# Designing a nanobody against GvpO

The target is GvpO, a gas vesicle synthesis protein from Haloquadratum walsbyi. Its site combines an acidic helix end and the following loop with strands bearing aromatic, aliphatic and charged side chains.

Target sequence: MSEENKHEGETETVADTETVEPIGIIEAQECAKTAAEELFDHDFKSVIKAETNDNNEWRAVIELVERRAVPDTQDIIGRYELNLTTTGNVAGYELLERYQRGDMKEEI

Starting nanobody: QVQLQESGGGLVQAGGSLRLSCVASGRTFPLDLMVWFRQAPGKERKFVAAINRRGTLYAESVKGRFTISRDNAKNTVHLQMNSLKPEDTAVYYCHSEDYESPATYWGKGTQVTVSS

Backbone model:
Amino acid sequence: MSEENKHEGETETVADTETVEPIGIIEAQECAKTAAEELFDHDFKSVIKAETNDNNEWRAVIELVERRAVPDTQDIIGRYELNLTTTGNVAGYELLERYQRGDMKEEI
Amino acid sequence: QVQLQESGGGLVQAGGSLRLSCVASGRTFPLDLMVWFRQAPGKERKFVAAINRRGTLYAESVKGRFTISRDNAKNTVHLQMNSLKPEDTAVYYCHSEDYESPATYWGKGTQVTVSS
């Protein structure tokens, strides 16, 4: 009667489901940092903004220290937009601006 | 100034392969970051793969199928695209950044069309 224990394997092989579990803001910031560290050869400074769109895709605005100077008020900061998927993988990026640390821009 | 020129696009059947090249000219300075983006009709431009001094990074949709590589002596980056799917159909753009200046560089793109 219970001879059909082999039938279960067939349903499992195609069930590598592409279930998308959206990440939250803490994980999105960690993914943004990881992506920035893989893409750029600069020290990560901060995530200054992270938000989702209507499709739960992430937009993160980050800052990197791209060039260190003496005094450090003359450091060059790069501000980038990173686009991440709902699961935190890199979907795109764009350099927004570069500025001197002494000319700090704290508002968006 | 720096100019990026892509080549190697074309029409290919699903499951096939193409190799894209991007040649940078106008400077002999090695580029810091070389990136491939692609843009399907009516869609936003999307990241495909990047290469820098430390390694490579791939979008999940192409990982295992596409390989980015570079030849610094020729200021050229390549994208080997295997196991192509219709959803890979797009204009592929070469992009580069010079970390020491605000300048970024984009090529004009090369069309890749994958038929089923």
């Amino acid at each position: 009667m219970s001879e059909e224990n082999k039938h279960e394997g067939e349903t499992e092989t195609v069930a590598d489901t592409e279930t998308v579990e959206p990440i939250g803001i803490i994980e999105a910031q960690e993914c943004a940092k990881t992506a920035a560290e893989e893409l750029f050869d600069h020290d990560f400074k901060s995530v200054i903004k992270a938000e989702t769109n209507d499709n739960n895709e992430w937009r993160a605005v980050i800052e990197l220290v791209e060039r260190r100077a003496v005094p450090d008020t003359q450091d060059i900061i790069g501000r980038y937009e990173l686009n991440l998927t709902t699961t935190g993988n890199v979907a795109g990026y764009e350099l927004l601006e570069r500025y001197q640390r002494g000319d700090m821009k704290e508002e968006i | 100034q720096v100019q990026l020129q892509e080549s190697g696009g074309g029409l290919v059947q699903a499951g096939g392969s193409l190799r894209l090249s991007c040649v940078a000219s106008g400077r002999t300075f090695p580029l810091d970051l070389m990136v491939w983006f692609r843009q399907a009709p009516g869609k936003e431009r999307k990241f495909v793969a990047a290469i820098n001094r430390r390694g490579t990074l791939y979008a999940e949709s192409v990982k295992g199928r596409f390989t980015i590589s570079r030849d610094n002596a020729k200021n050229t980056v390549h994208l080997q695209m295997n196991s192509l799917k219709p959803e890979d159909t797009a204009v592929y753009y070469c992009h580069s950044e010079d970390y020491e200046s605000p300048a970024t560089y984009w090529g004009k793109g090369t069309q890749v069309t994958v038929s089923s």

All structures and outcomes here are computed, and none has been tested experimentally. Numbering runs sequentially along each chain, not by an antibody scheme. Each candidate edits the nanobody baseline, the best design so far, and replaces it only by improving on it.

## Candidate 1

What does Pro30Arg/Leu57Phe, in CDR1 and CDR2, do?

Result: Predicted affinity falls. Pro30 has no steady contact in the baseline, while Leu57 rests against target Glu38 and Leu39. A rigid ring may fit poorly there, but the candidate has no reliable pose, and either edit could be responsible.

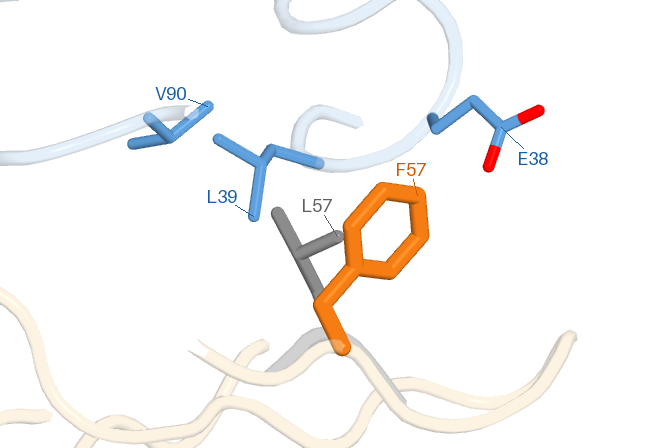
Leu57Phe near target Glu38, Leu39 and Val90, with the old side chain gray, the new orange and target residues blue. Here and below, any dashes link polar atoms that lie close in one sampled model; the discussion ignores those that don't recur across predictions.

## Candidate 2

How does Val35Tyr/Arg54His, in CDR1 and CDR2, fare?

Result: It is much less likely to bind, by the model. Baseline Val35 touches target Tyr93. Arg54 hydrogen-bonds to the backbone of target Glu37 and Phe40 and forms a salt bridge with Asp41. Shorter, mostly neutral histidine may lose these links, or tyrosine may crowd the interface; no dependable pose emerges.

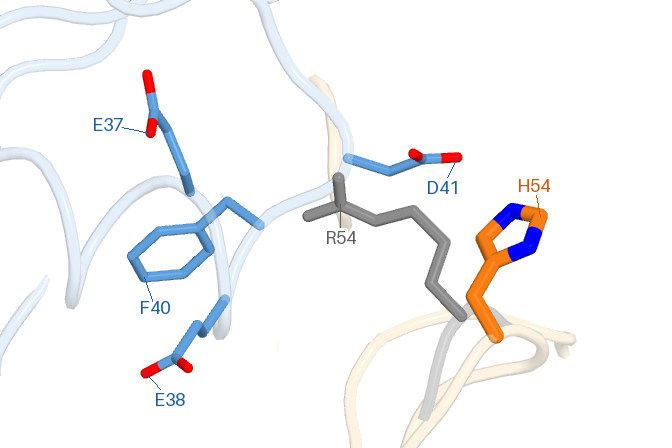
Arg54His, laid onto the baseline pose, near target Glu37, Phe40 and Asp41.

## Candidate 3

What follows from Arg54Asn/His95Trp, in CDR2 and CDR3?

Result: Predicted affinity drops sharply, and the pose is uncertain. Asparagine lacks arginine's reach and charge, while tryptophan adds bulk where His95 meets target Tyr93. Either could explain the loss.

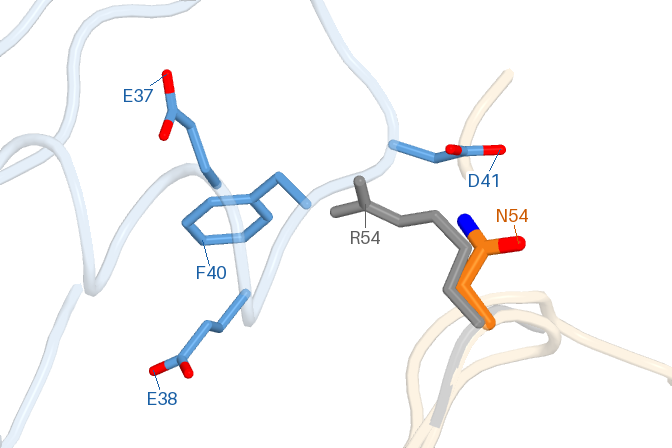
Arg54Asn, laid onto the baseline pose, near target Glu37, Phe40 and Asp41.

## Candidate 4

Does Leu33Lys, in CDR1, help or hurt?

Result: It is expected to hurt greatly. Leu33 lies against target Phe40, and the lysine version finds no convincing pose. This lone edit suggests that a charge is costly beside that hydrophobic ring.

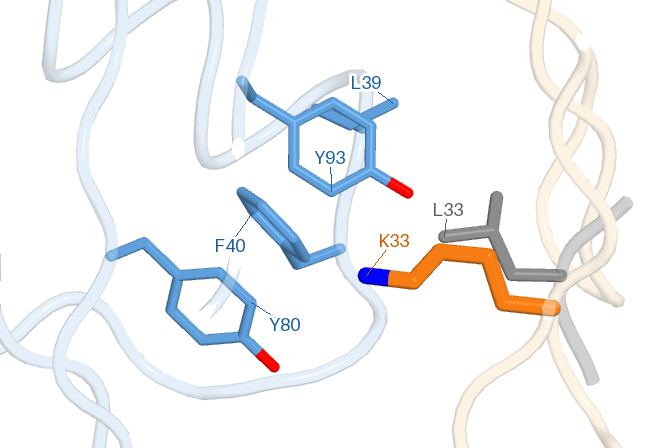
Leu33Lys near target Leu39, Phe40 and Tyr93.

## Candidate 5

What about Arg53Asn/Tyr99Ile, in CDR2 and CDR3?

Result: Predicted affinity is about unchanged, so the baseline stays. Asn53 gives up arginine's salt bridge to target Asp41, though Arg54 now also packs against that aspartate. Tyr99 hydrogen-bonds to the target Leu39 backbone and touches Phe40, Asp41 and His42; Ile99 keeps only the His42 contact. The lost contacts seem dispensable.

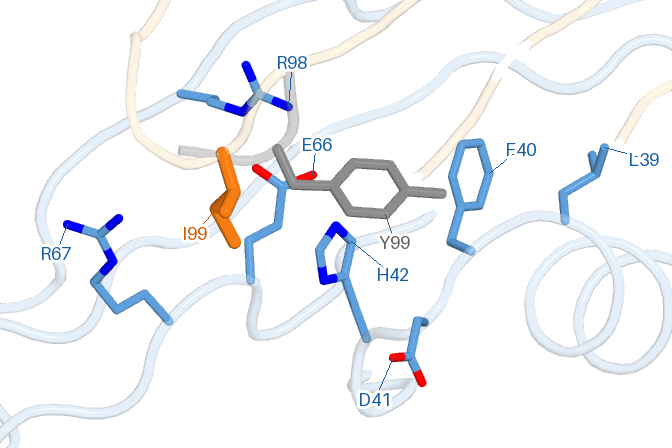
Tyr99Ile near target Leu39, Phe40, Asp41 and His42.

## Candidate 6

How does the CDR2 pair Asn52Lys/Arg54Asn compare?

Result: Binding is less likely, by the model, with no trustworthy pose. Baseline Asn52 hydrogen-bonds to the backbone of target Glu38 and Leu39. Lysine suits the nearby acids in charge but may be too long for those bonds, and Arg54's salt bridge is also sacrificed.

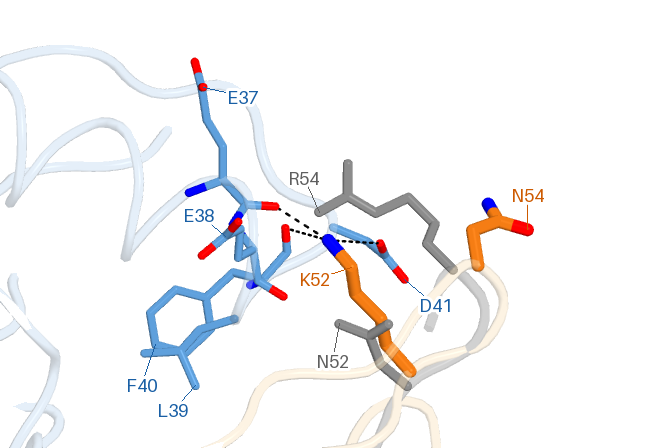
Asn52Lys/Arg54Asn near target Glu37 through Asp41.

## Candidate 7

What happens when Leu33Lys and Leu57Phe are combined?

Result: Predicted affinity falls steeply, and no clear pose forms. Both leucines normally cover the target, at Phe40 and at Glu38 and Leu39 respectively. Leu33Lys causes a large loss alone, so this says little about Phe57.

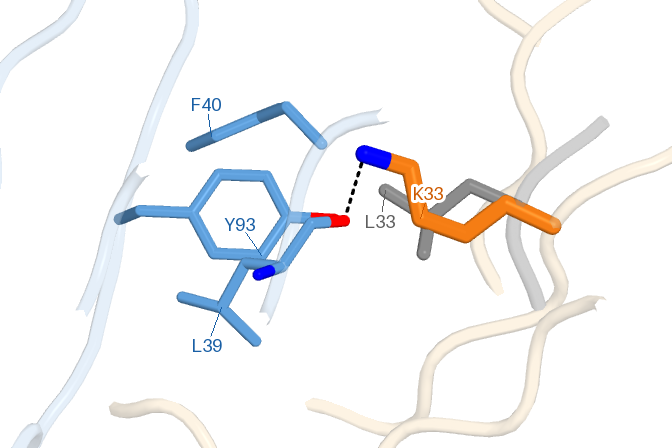
Leu33Lys beside target Leu39, Phe40 and Tyr93.

## Candidate 8

What does Leu57Val/Tyr99Phe, in CDR2 and CDR3, do?

Result: It is expected to help and becomes the baseline. The smaller Val57 still meets target Glu38 and Leu39. Phe99, lacking the hydroxyl, loses the hydrogen bond to target Leu39 and touches only His42. Contacts alone do not explain the gain, and neither edit is isolated.

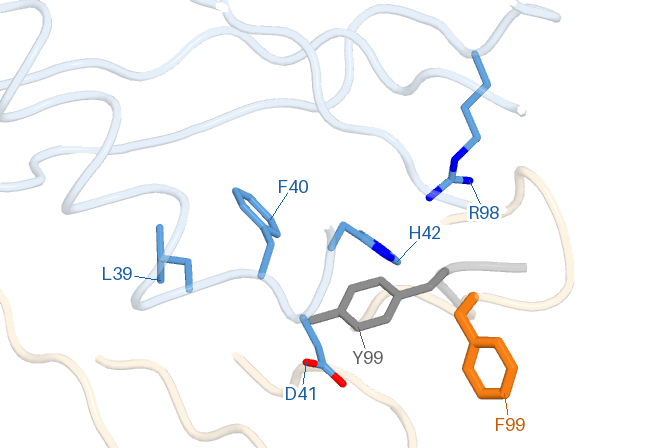
Tyr99Phe beside target Leu39, Phe40, Asp41 and His42.

## Candidate 9

How does Phe29Ser/Ser101Val, in CDR1 and CDR3, fare?

Result: Predicted affinity rises, and both edits are carried forward. Position 29 has no steady contact before or after, and Val101 lacks Ser101's backbone hydrogen bond to target Arg98.

Elsewhere, binder Glu97 gains packing against target Leu95 but loses a hydrogen bond to Tyr80. Binder Phe99 reaches target Glu66, Pro102 loses its backbone bond to target Arg98, and Asp32 approaches the like-charged target Asp41. The benefit may be indirect, through altered loop shape.

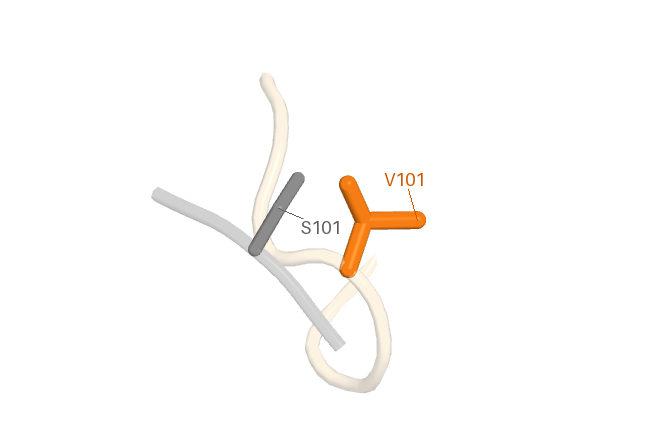
Ser101Val, with no target residue close enough to draw.

## Candidate 10

What follows from Asn52Asp/His95Ser, in CDR2 and CDR3?

Result: Binding becomes far less likely, by the model, and the pose is unreliable. Aspartate cannot donate hydrogen bonds to the target backbone as Asn52 can, and it brings negative charge near Glu38. Serine may be too small to replace His95, which both touches and hydrogen-bonds to target Tyr93 in this baseline.

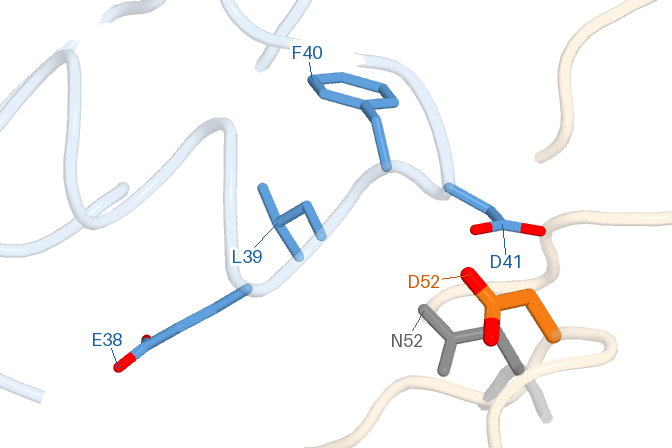
Asn52Asp near target Glu38, Leu39, Phe40 and Asp41.

## Candidate 11

Does the CDR3 pair Val101Asn/Thr104Tyr help or hurt?

Result: It is expected to hurt badly. Neither residue at 101 makes steady contact. Thr104 only grazes target Leu95, whereas Tyr104 lies against Leu95 and Arg98 and hydrogen-bonds to Tyr80. Binder Glu97 regains its hydrogen bond to target Tyr80 but stops packing against Tyr80 and Leu95, and binder Pro102 leaves target Arg98. The new ring may displace its neighbours, though Asn101 could also contribute.

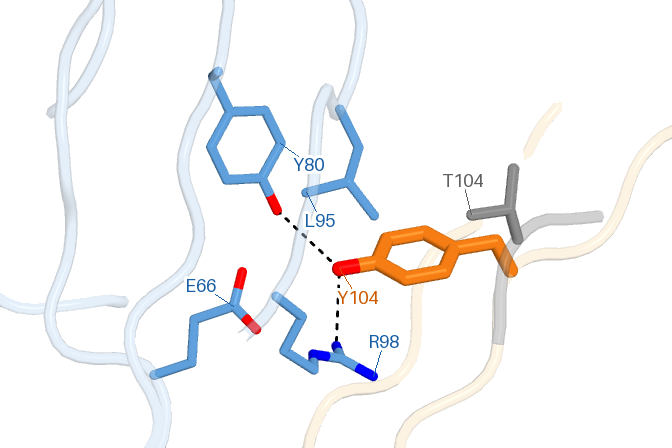
Thr104Tyr near target Tyr80, Leu95 and Arg98.

## Candidate 12

What does Pro102Phe, in CDR3, do?

Result: Predicted affinity rises, making this the new baseline. Pro102 touches only target Arg98. Phe102 nestles against Arg67, Ile76 and Arg98, and forms a backbone hydrogen bond to Arg98. An aromatic ring probably suits this patch because it can cover both isoleucine and the long arginine side chains.

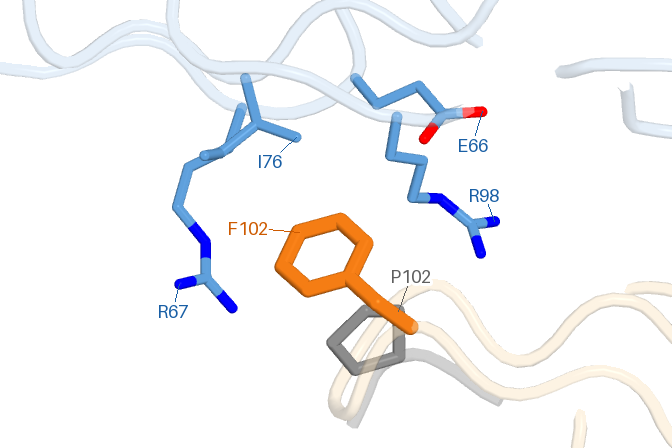
Pro102Phe near target Arg67, Ile76 and Arg98.

## Candidate 13

How does Ala50Trp/Val57Arg, in CDR2, compare?

Result: Predicted affinity falls heavily. Ala50 just brushes target Leu39, while Trp50 contacts Glu38, Leu39 and Val90. Arg57 trades valine's packing for a salt bridge to target Glu38. Binder Leu33 gains contact with target Leu39, but framework Phe47 loses it, and binder Glu97 stops packing against target Tyr80 and Leu95. The added bulk may disturb the existing fit.

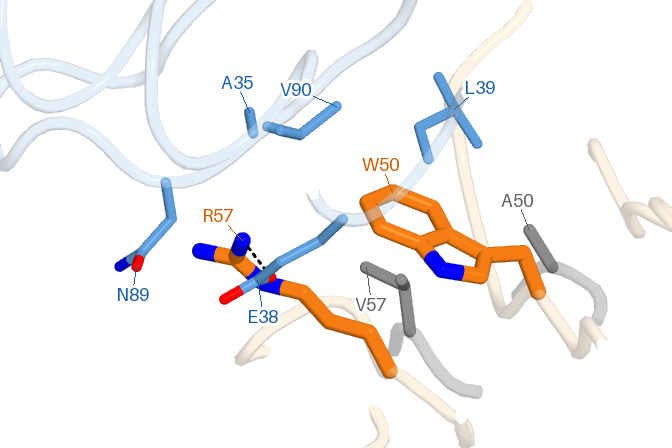
Ala50Trp/Val57Arg near target Glu38, Leu39 and Val90.

## Candidate 14

What about Asn52Ala/Ala59Val, also in CDR2?

Result: It is much less likely to bind, by the model. Ala52 scarcely reaches target Glu38 and Leu39, losing asparagine's hydrogen bonds to their backbone. Val59, like alanine, only skims target Val90. Binder Glu97 loses packing with target Tyr80, and Asp32 leaves target Asp41. The missing hydrogen bonds are the likeliest cause, though the edits are not separated.

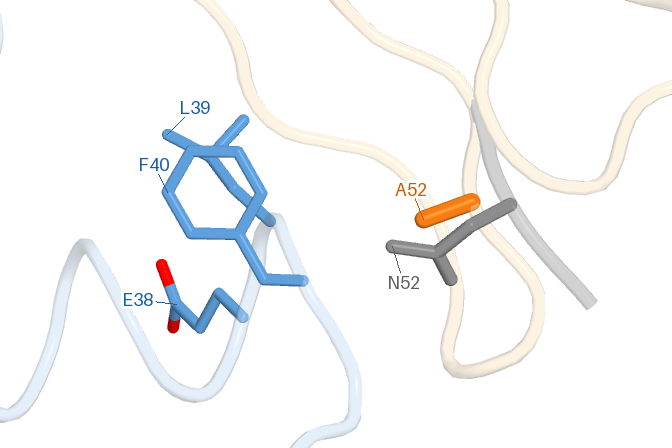
Asn52Ala near target Glu38, Leu39 and Phe40.

## Candidate 15

What does Arg53Leu, in CDR2, do?

Result: Predicted affinity holds about level, and the baseline stands. The salt bridge to target Asp41 disappears, and leucine makes no lasting contact. Binder Arg54 also pairs with Asp41, which may make Arg53 redundant.

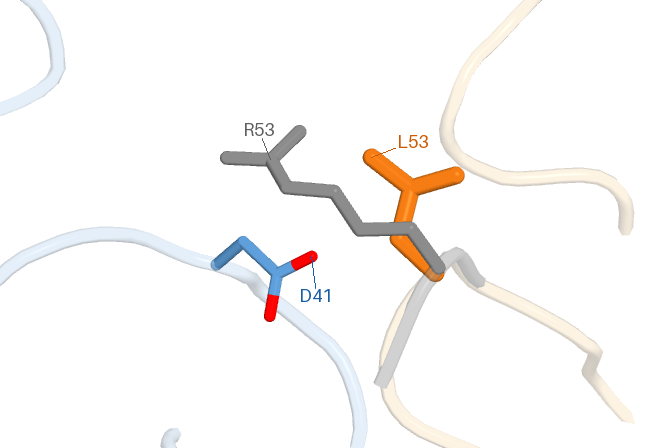
Arg53Leu near target Asp41.

## Candidate 16

How does Arg53Ser fare?

Result: It is expected to make little difference and is not kept. Serine likewise forgoes the salt bridge to target Asp41 without a replacement contact. Small polar and larger hydrophobic side chains both appear tolerated here.

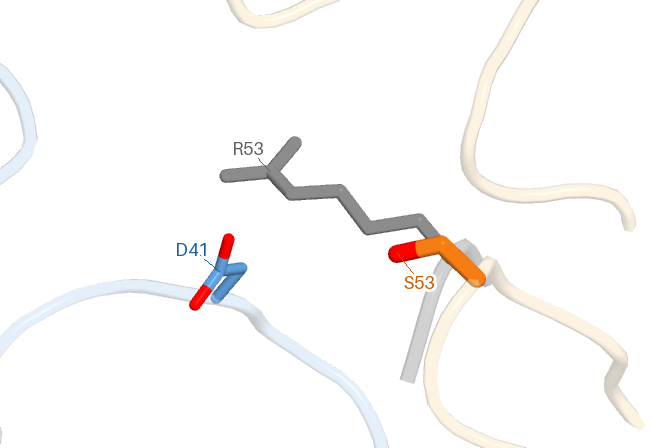
Arg53Ser near target Asp41.

## The best design

Candidate 12 is the best overall, carrying Phe29Ser/Leu57Val/Tyr99Phe/Ser101Val/Pro102Phe. Its predicted affinity is far above the starting design's, and its interface is modelled with confidence.

Final sequence: QVQLQESGGGLVQAGGSLRLSCVASGRTSPLDLMVWFRQAPGKERKFVAAINRRGTVYAESVKGRFTISRDNAKNTVHLQMNSLKPEDTAVYYCHSEDFEVFATYWGKGTQVTVSS

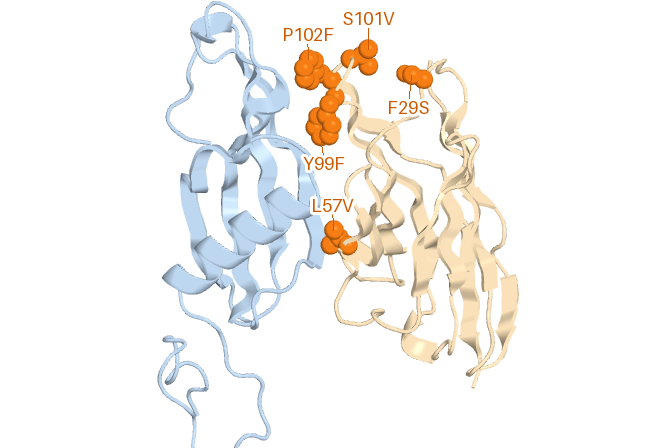
The whole final complex, with the target pale blue, the binder pale orange and side chains that differ from the start as orange spheres.

## What this target wants

Along target Glu37 to Asp41, the predictions favor binder Asn52 and Arg54, which hydrogen-bond to the backbone, with Arg54 also supplying positive charge. Every candidate replacing either fares worse, although each includes a second edit. Position 53 is permissive.

They also favor hydrophobic Leu33 against target Phe40 and a compact aliphatic residue at 57 against target Glu38 and Leu39. Binder Val35, Phe37 and His95 meet target Tyr93, while Phe47 covers target Leu39, Val90 and Ala91. In CDR3, Glu97 lies against target Tyr80 and Leu95 and pairs with Arg98, and Phe99 touches target Phe40, His42 and Glu66. The clearest single gain is an aromatic ring at 102, against target Arg67, Ile76 and Arg98.

The predictions argue against lysine at 33 and, less certainly because the edits are paired, against added bulk at 35, 50, 57, 95 or 104. New contacts offer little predicted benefit when established ones are lost alongside them.